Target, a bacterial Dam-replacing domain protein (possibly a single domain of it): MEVEKRGWTLDVLQVVQSLGKMEFTLADVYAHAGSLAKLHPHNRHVRDKIRQQLQVLRDMGLLEFLGGGSYRLP

Starting nanobody (VHH): QVQLVESGGGLVQAGGSLRLSCAASGRIGTIYSMGWFRQAPGKEREFVAVVRWSSGSTDYAHSVKGRFTISRDNAKNTVYLQMNSLKPEDTAVYYCAVLVRGPSGRLELYWGQGTQVTVSS

Co-folded model of the target and the binder:
Amino acid sequence: MEVEKRGWTLDVLQVVQSLGKMEFTLADVYAHAGSLAKLHPHNRHVRDKIRQQLQVLRDMGLLEFLGGGSYRLP
Amino acid sequence: QVQLVESGGGLVQAGGSLRLSCAASGRIGTIYSMGWFRQAPGKEREFVAVVRWSSGSTDYAHSVKGRFTISRDNAKNTVYLQMNSLKPEDTAVYYCAVLVRGPSGRLELYWGQGTQVTVSS
């Protein structure tokens, strides 16, 4: 569980960095949900997990929540 | 590549204080931020506090504002959490986290193993 949580955040971070955008949407990250699900085959709540990891990244100061499923890299 | 060593957890009575420490070592690169999260049994992990490394600016979960203080020692790559006026609801495993820019230029997030804090009434 601890290892899986670390892997989830890192994988979501990699997706966010791959978008190449200063602002992005939840839909942008959800487009990679299939790839994330393959990396984490035991998780049946992939979209909830993505949102949880985006919150961790906001808490650590990497990104801002703009509301309405929109995010900005500072 | 990055190791986090946490210390300072334990058992304390309500109203008491604890000080947590977390030192980062290894191939750190540039630290962006360090912070603390916590997870109580049966609950989701929640944010506690963060300090941005270059500026020193801090942020706190509402539930701990005024009671907890995060601080850093840049020379030691170490973050501290001073926890005062502890309540039973503060009981949790406390995790240190560090966000770094590694040698490749990519951002990386690392977690500690956690330290138990138990507050008895």

The site was a mostly helical patch of the target, centred on Met60 and bordered by the loop residues Gly61 and Leu62. The nanobody surrounded that methionine with framework Phe37, CDR2 Val50, and CDR3 Ala97, Leu99 and Leu109, while CDR1 Ser33 hydrogen-bonded to its backbone. Nearby, binder Leu107 reached target Leu13, Gln17 and Leu62.

Residues are numbered sequentially along each chain, rather than by an antibody scheme. All structures and binding outcomes here were computed, not measured.

## Candidate 1: L99M

Predicted affinity decreased with L99M. Binder Leu99 had rested against target Met60, and methionine kept that contact while also reaching target Leu62. The extra reach did not pay off, perhaps because a flexible chain costs more to hold in place than branched leucine.

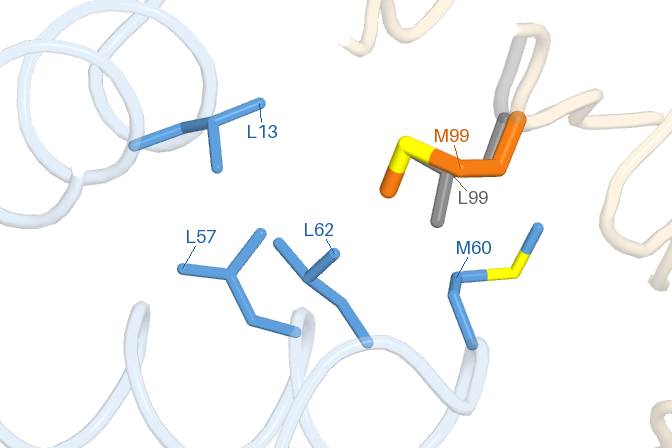
L99M beside target Leu13, Leu57, Met60 and Leu62, with the old side chain gray, the new one orange and target residues blue. Here and below, any dashes link polar atoms that lie close in one sampled model; some don't hold up in repeat predictions, and the text doesn't count them.

## Candidate 2: S33R

S33R made the modelled interaction much weaker. Binder Ser33 had hydrogen-bonded to the backbone of target Met60, whereas the arginine variant could not be placed reliably. A long, charged side chain probably had no room so close to the target's main chain.

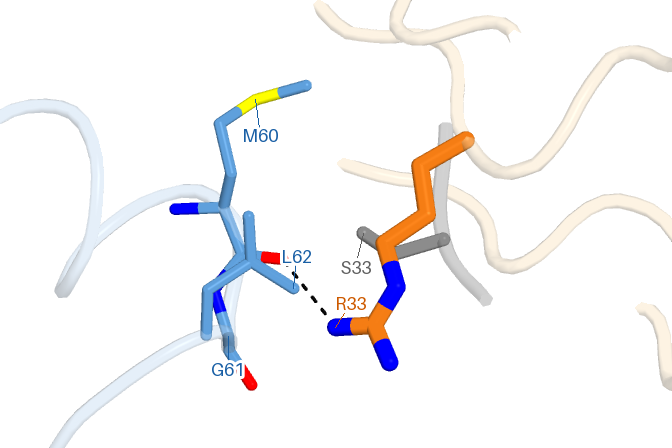
S33R with target Met60, Gly61 and Leu62.

## Candidate 3: S33H

S33H was predicted to diminish binding sharply, and it left the arrangement of the complex uncertain. Histidine can form hydrogen bonds, but its ring was presumably too bulky to reproduce the one between serine and target Met60.

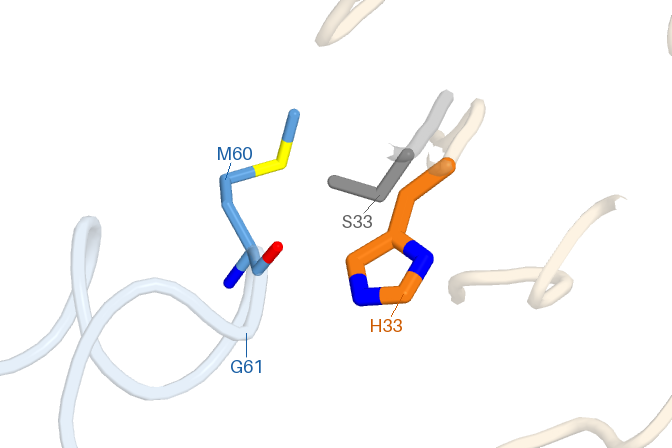
S33H next to target Met60 and Gly61.

## Candidate 4: L99N

With L99N, predicted affinity fell steeply, and no dependable binding geometry emerged. Asparagine is close to leucine in size, so polarity was the likelier problem: an amide buried against the side chain of target Met60 would give up water without gaining good partners.

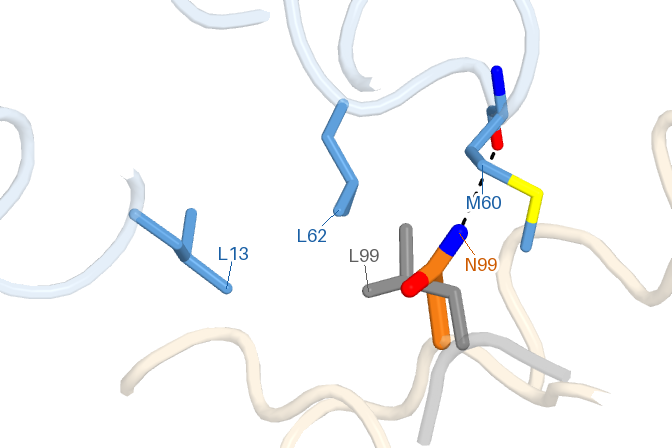
L99N with target Leu13, Met60 and Leu62.

## Candidate 5: V50F

The modelled interaction got far weaker with V50F. Binder Val50 had sat against target Met60, but the variant had no trustworthy pose. Both side chains are hydrophobic, which suggested that the ring overfilled the space.

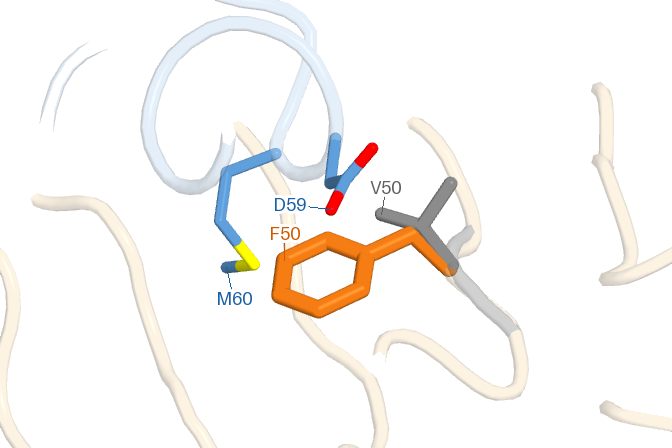
V50F laid onto the earlier design's pose, beside target Asp59 and Met60.

## Candidate 6: L99Y and L107Y

Together, L99Y and L107Y greatly decreased predicted affinity. The two binder leucines had covered target Met60, Leu13 and Leu62, and with tyrosines the nanobody's placement became unclear. Added bulk or buried hydroxyls could have been responsible, at either position.

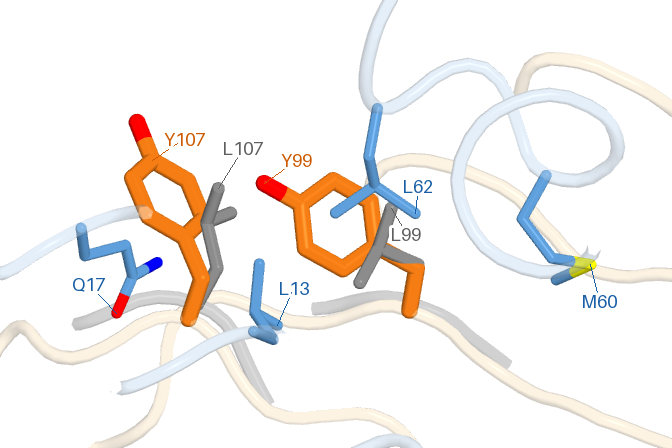
L99Y and L107Y with target Leu13, Gln17, Met60 and Leu62.

## Candidate 7: S33D and L107G

Pairing S33D with L107G was predicted to diminish binding severely, and gave no reliable complex. Aspartate brought a charge to where serine had met the backbone of target Met60, while glycine removed the side chain covering target Leu13 and Leu62. Either could have been costly.

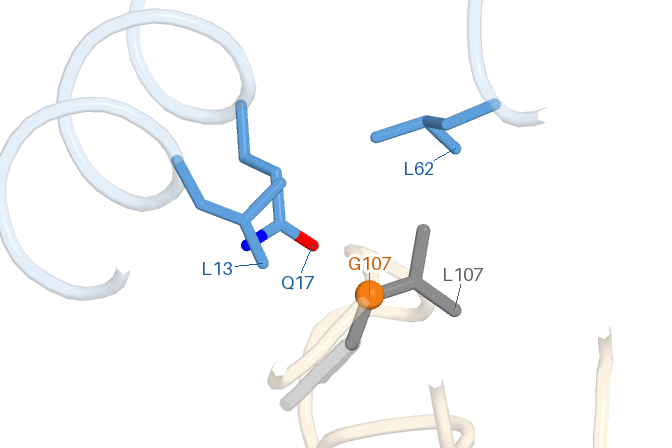
L107G laid onto the earlier design's pose, near target Leu13, Gln17 and Leu62.

## Candidate 8: L107Q

L107Q weakened the modelled interaction, leaving the starting design as the running best. The variant's contacts could not be assigned with confidence. Glutamine could in principle keep the backbone hydrogen bond to target Gln17, but its polar tip probably suited target Leu13 and Leu62 less well than leucine had.

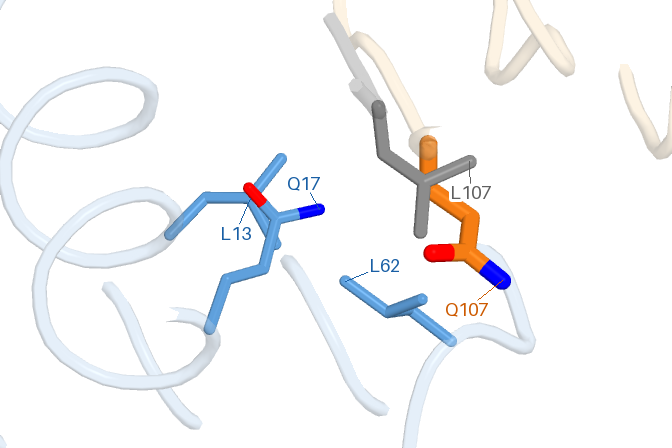
L107Q beside target Leu13, Gln17 and Leu62.

## Candidate 9: R106W

Predicted affinity increased with R106W, and this candidate became the running best. In CDR3, Arg106 had only grazed target Gln14 and Gln17, whereas tryptophan lay against both and extended to target Ser18. A broad, rigid ring can cover even polar helix residues well, which may explain the gain. Elsewhere, a hydrogen bond appeared between binder Gln39 and target Lys5.

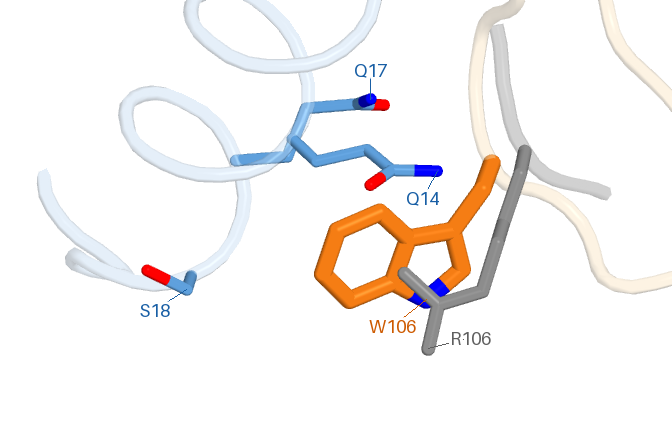
R106W with target Gln14, Gln17 and Ser18.

## Candidate 10: Y32F and L107F

Y32F and L107F together were predicted to boost binding, and both were carried forward alongside Trp106. In CDR1, Phe32 stayed against target Gly61 but lost tyrosine's hydrogen bond to that residue's backbone. Binder Phe107 kept leucine's contacts with target Leu13 and Leu62, as well as the backbone hydrogen bond to target Gln17. Binder Leu99 now also touched target Leu62. Snugger hydrophobic packing was a plausible cause, though neither substitution was tested alone.

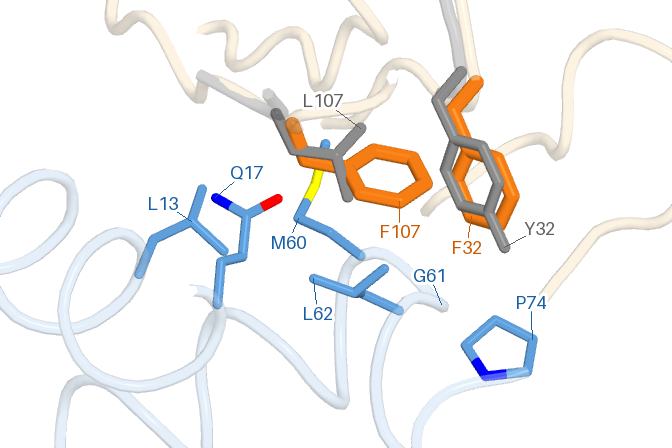
Y32F and L107F with target Leu13, Gln17, Met60, Gly61, Leu62 and Pro74.

## Candidate 11: G105I

G105I produced a large decrease in predicted affinity. Neither residue at this CDR3 position made lasting contact with the target. However, binder Trp106 lost target Ser18 and binder Phe107 lost its backbone hydrogen bond to target Gln17, although binder Phe32 gained target Leu62. Glycine probably allowed a loop shape that branched isoleucine could not adopt.

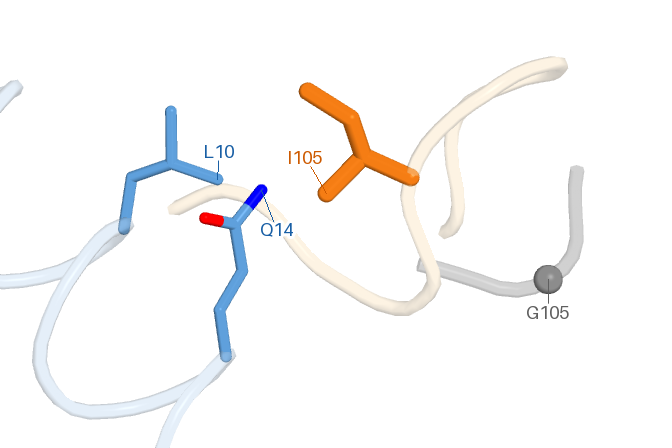
G105I near target Leu10 and Gln14, with the old binder laid onto the new pose.

## Candidate 12: S33L and F107A

The modelled interaction became much weaker with S33L plus F107A, and no convincing pose was found. Leucine lacked the hydroxyl for bonding to target Met60, and alanine was likely too short to span target Leu13 and Leu62. Their separate effects remained unknown.

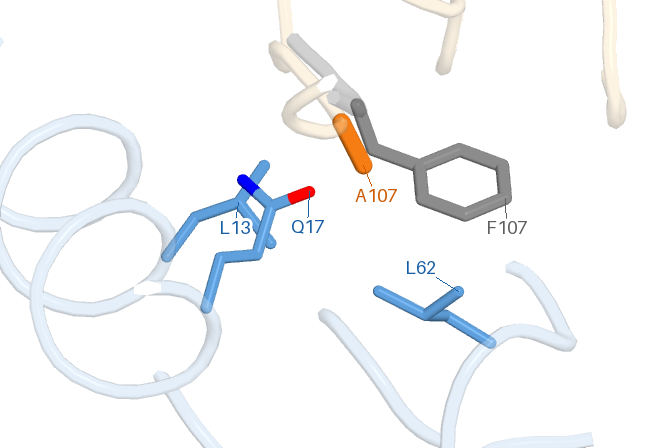
F107A laid onto the earlier design's pose, beside target Leu13, Gln17 and Leu62.

## Candidate 13: A97Y and L99W

Combining A97Y with L99W was predicted to diminish binding greatly. Binder Tyr97 kept alanine's contact with target Met60 and added a hydrogen bond to its backbone, while binder Trp99 left that methionine and lay against target Leu13 and Leu62.

The whole nanobody shifted. Its Phe32 traded target Gly61 for Pro74 and its Trp111 gained target Met60, but its Phe37 and Trp106 lost target Asp59 and Ser18, respectively. The added bulk seemed to have pushed the interface out of register.

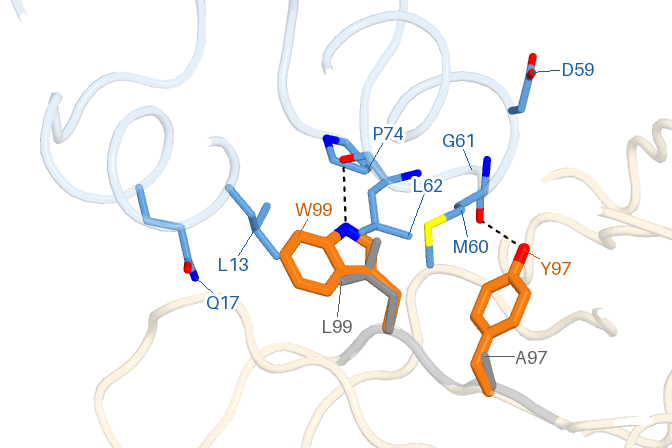
A97Y and L99W near target Leu13, Met60 and Leu62, with the old binder laid onto the new pose.

## Candidate 14: F32G

Predicted affinity dropped sharply with F32G. The binder's ring had leaned on target Gly61, and glycine offered no stable contact in its place. Losing that cover, perhaps along with a floppier CDR1, was the likely cost.

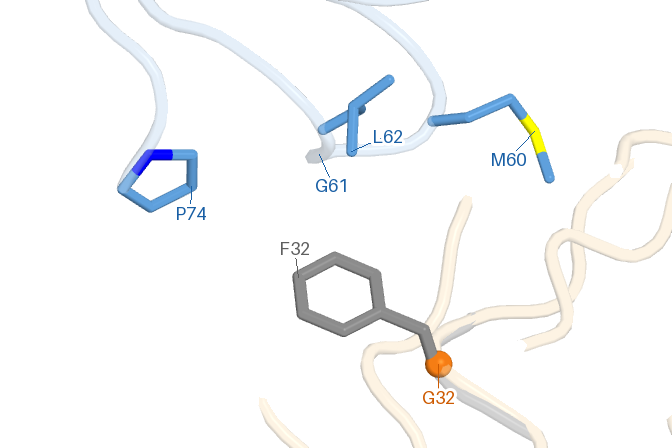
F32G with target Met60, Gly61, Leu62 and Pro74.

## Candidate 15: S33A and F107L

S33A with F107L made the modelled interaction far weaker and left the pose unresolved. Binder Leu107 had covered target Leu13 and Leu62 in earlier designs, so suspicion fell on losing serine's hydrogen bond to target Met60. Still, the reversion could also have contributed.

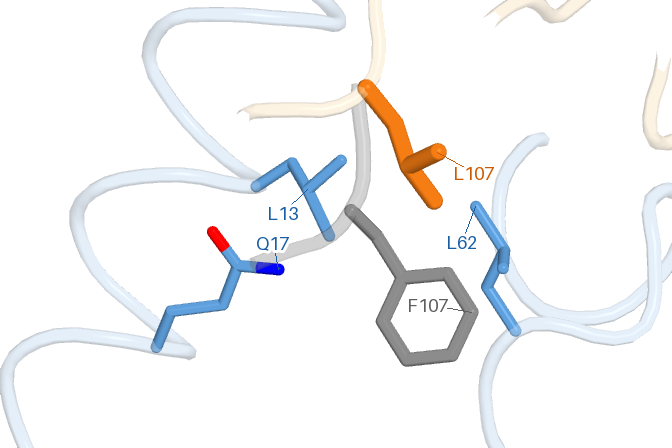
F107L beside target Leu13, Gln17 and Leu62.

## Candidate 16: L109F

The modelled interaction got stronger with L109F, which was kept. Binder Leu109 had touched target Thr9 and Met60, and phenylalanine retained both while adding target Val56. The ring apparently filled spare hydrophobic space beside the methionine.

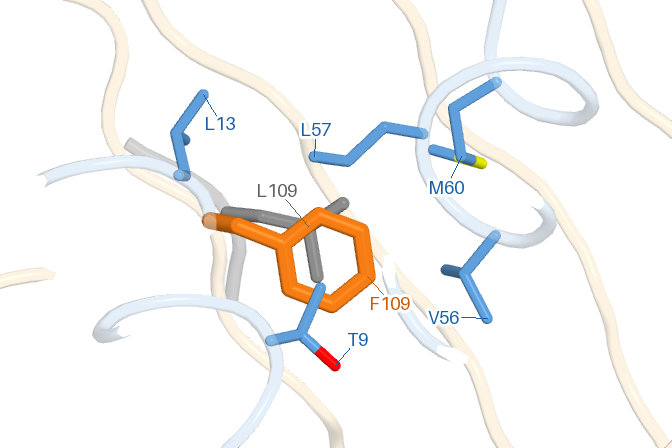
L109F with target Thr9, Leu13, Val56, Leu57 and Met60.

## The overall best

Candidate 16, carrying Y32F, R106W, L107F and L109F, was the overall best. Its predicted affinity was far above that of the start, and its interface was modelled with confidence.

Final sequence: QVQLVESGGGLVQAGGSLRLSCAASGRIGTIFSMGWFRQAPGKEREFVAVVRWSSGSTDYAHSVKGRFTISRDNAKNTVYLQMNSLKPEDTAVYYCAVLVRGPSGWFEFYWGQGTQVTVSS

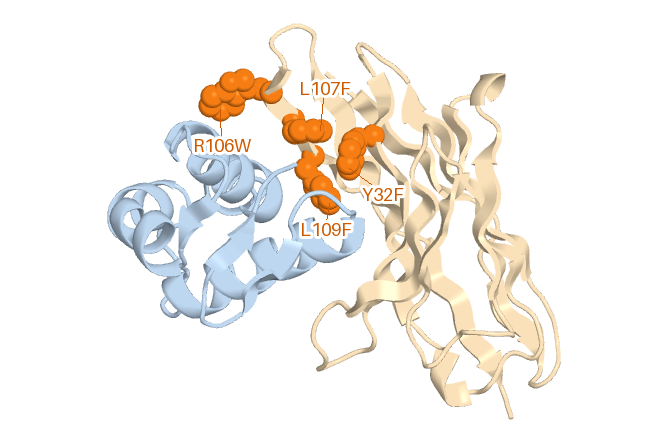
The final complex, with the target pale blue, the binder pale orange and side chains that differ from the start as orange spheres.

## What this target wants

The predictions favored a close-fitting hydrophobic pocket around target Met60, built from binder Phe37, Val50, Ala97, Leu99 and Phe109, with small Ser33 bonding to the methionine's backbone. Around it they favored aromatic binder side chains: Phe32 on target Gly61, Trp106 along target Gln14, Gln17 and Ser18, and Phe107 over target Leu13 and Leu62. Framework Phe47 and Trp111 also made contact but were never varied.

They disfavored every candidate that replaced binder Ser33 or Leu99, as well as those with large rings at binder positions 50 or 97, polar or tiny residues at 107, glycine at 32, or isoleucine in place of Gly105. Extra bulk was predicted to help mainly toward the end of CDR3, where it could extend the contact surface while leaving the pocket intact.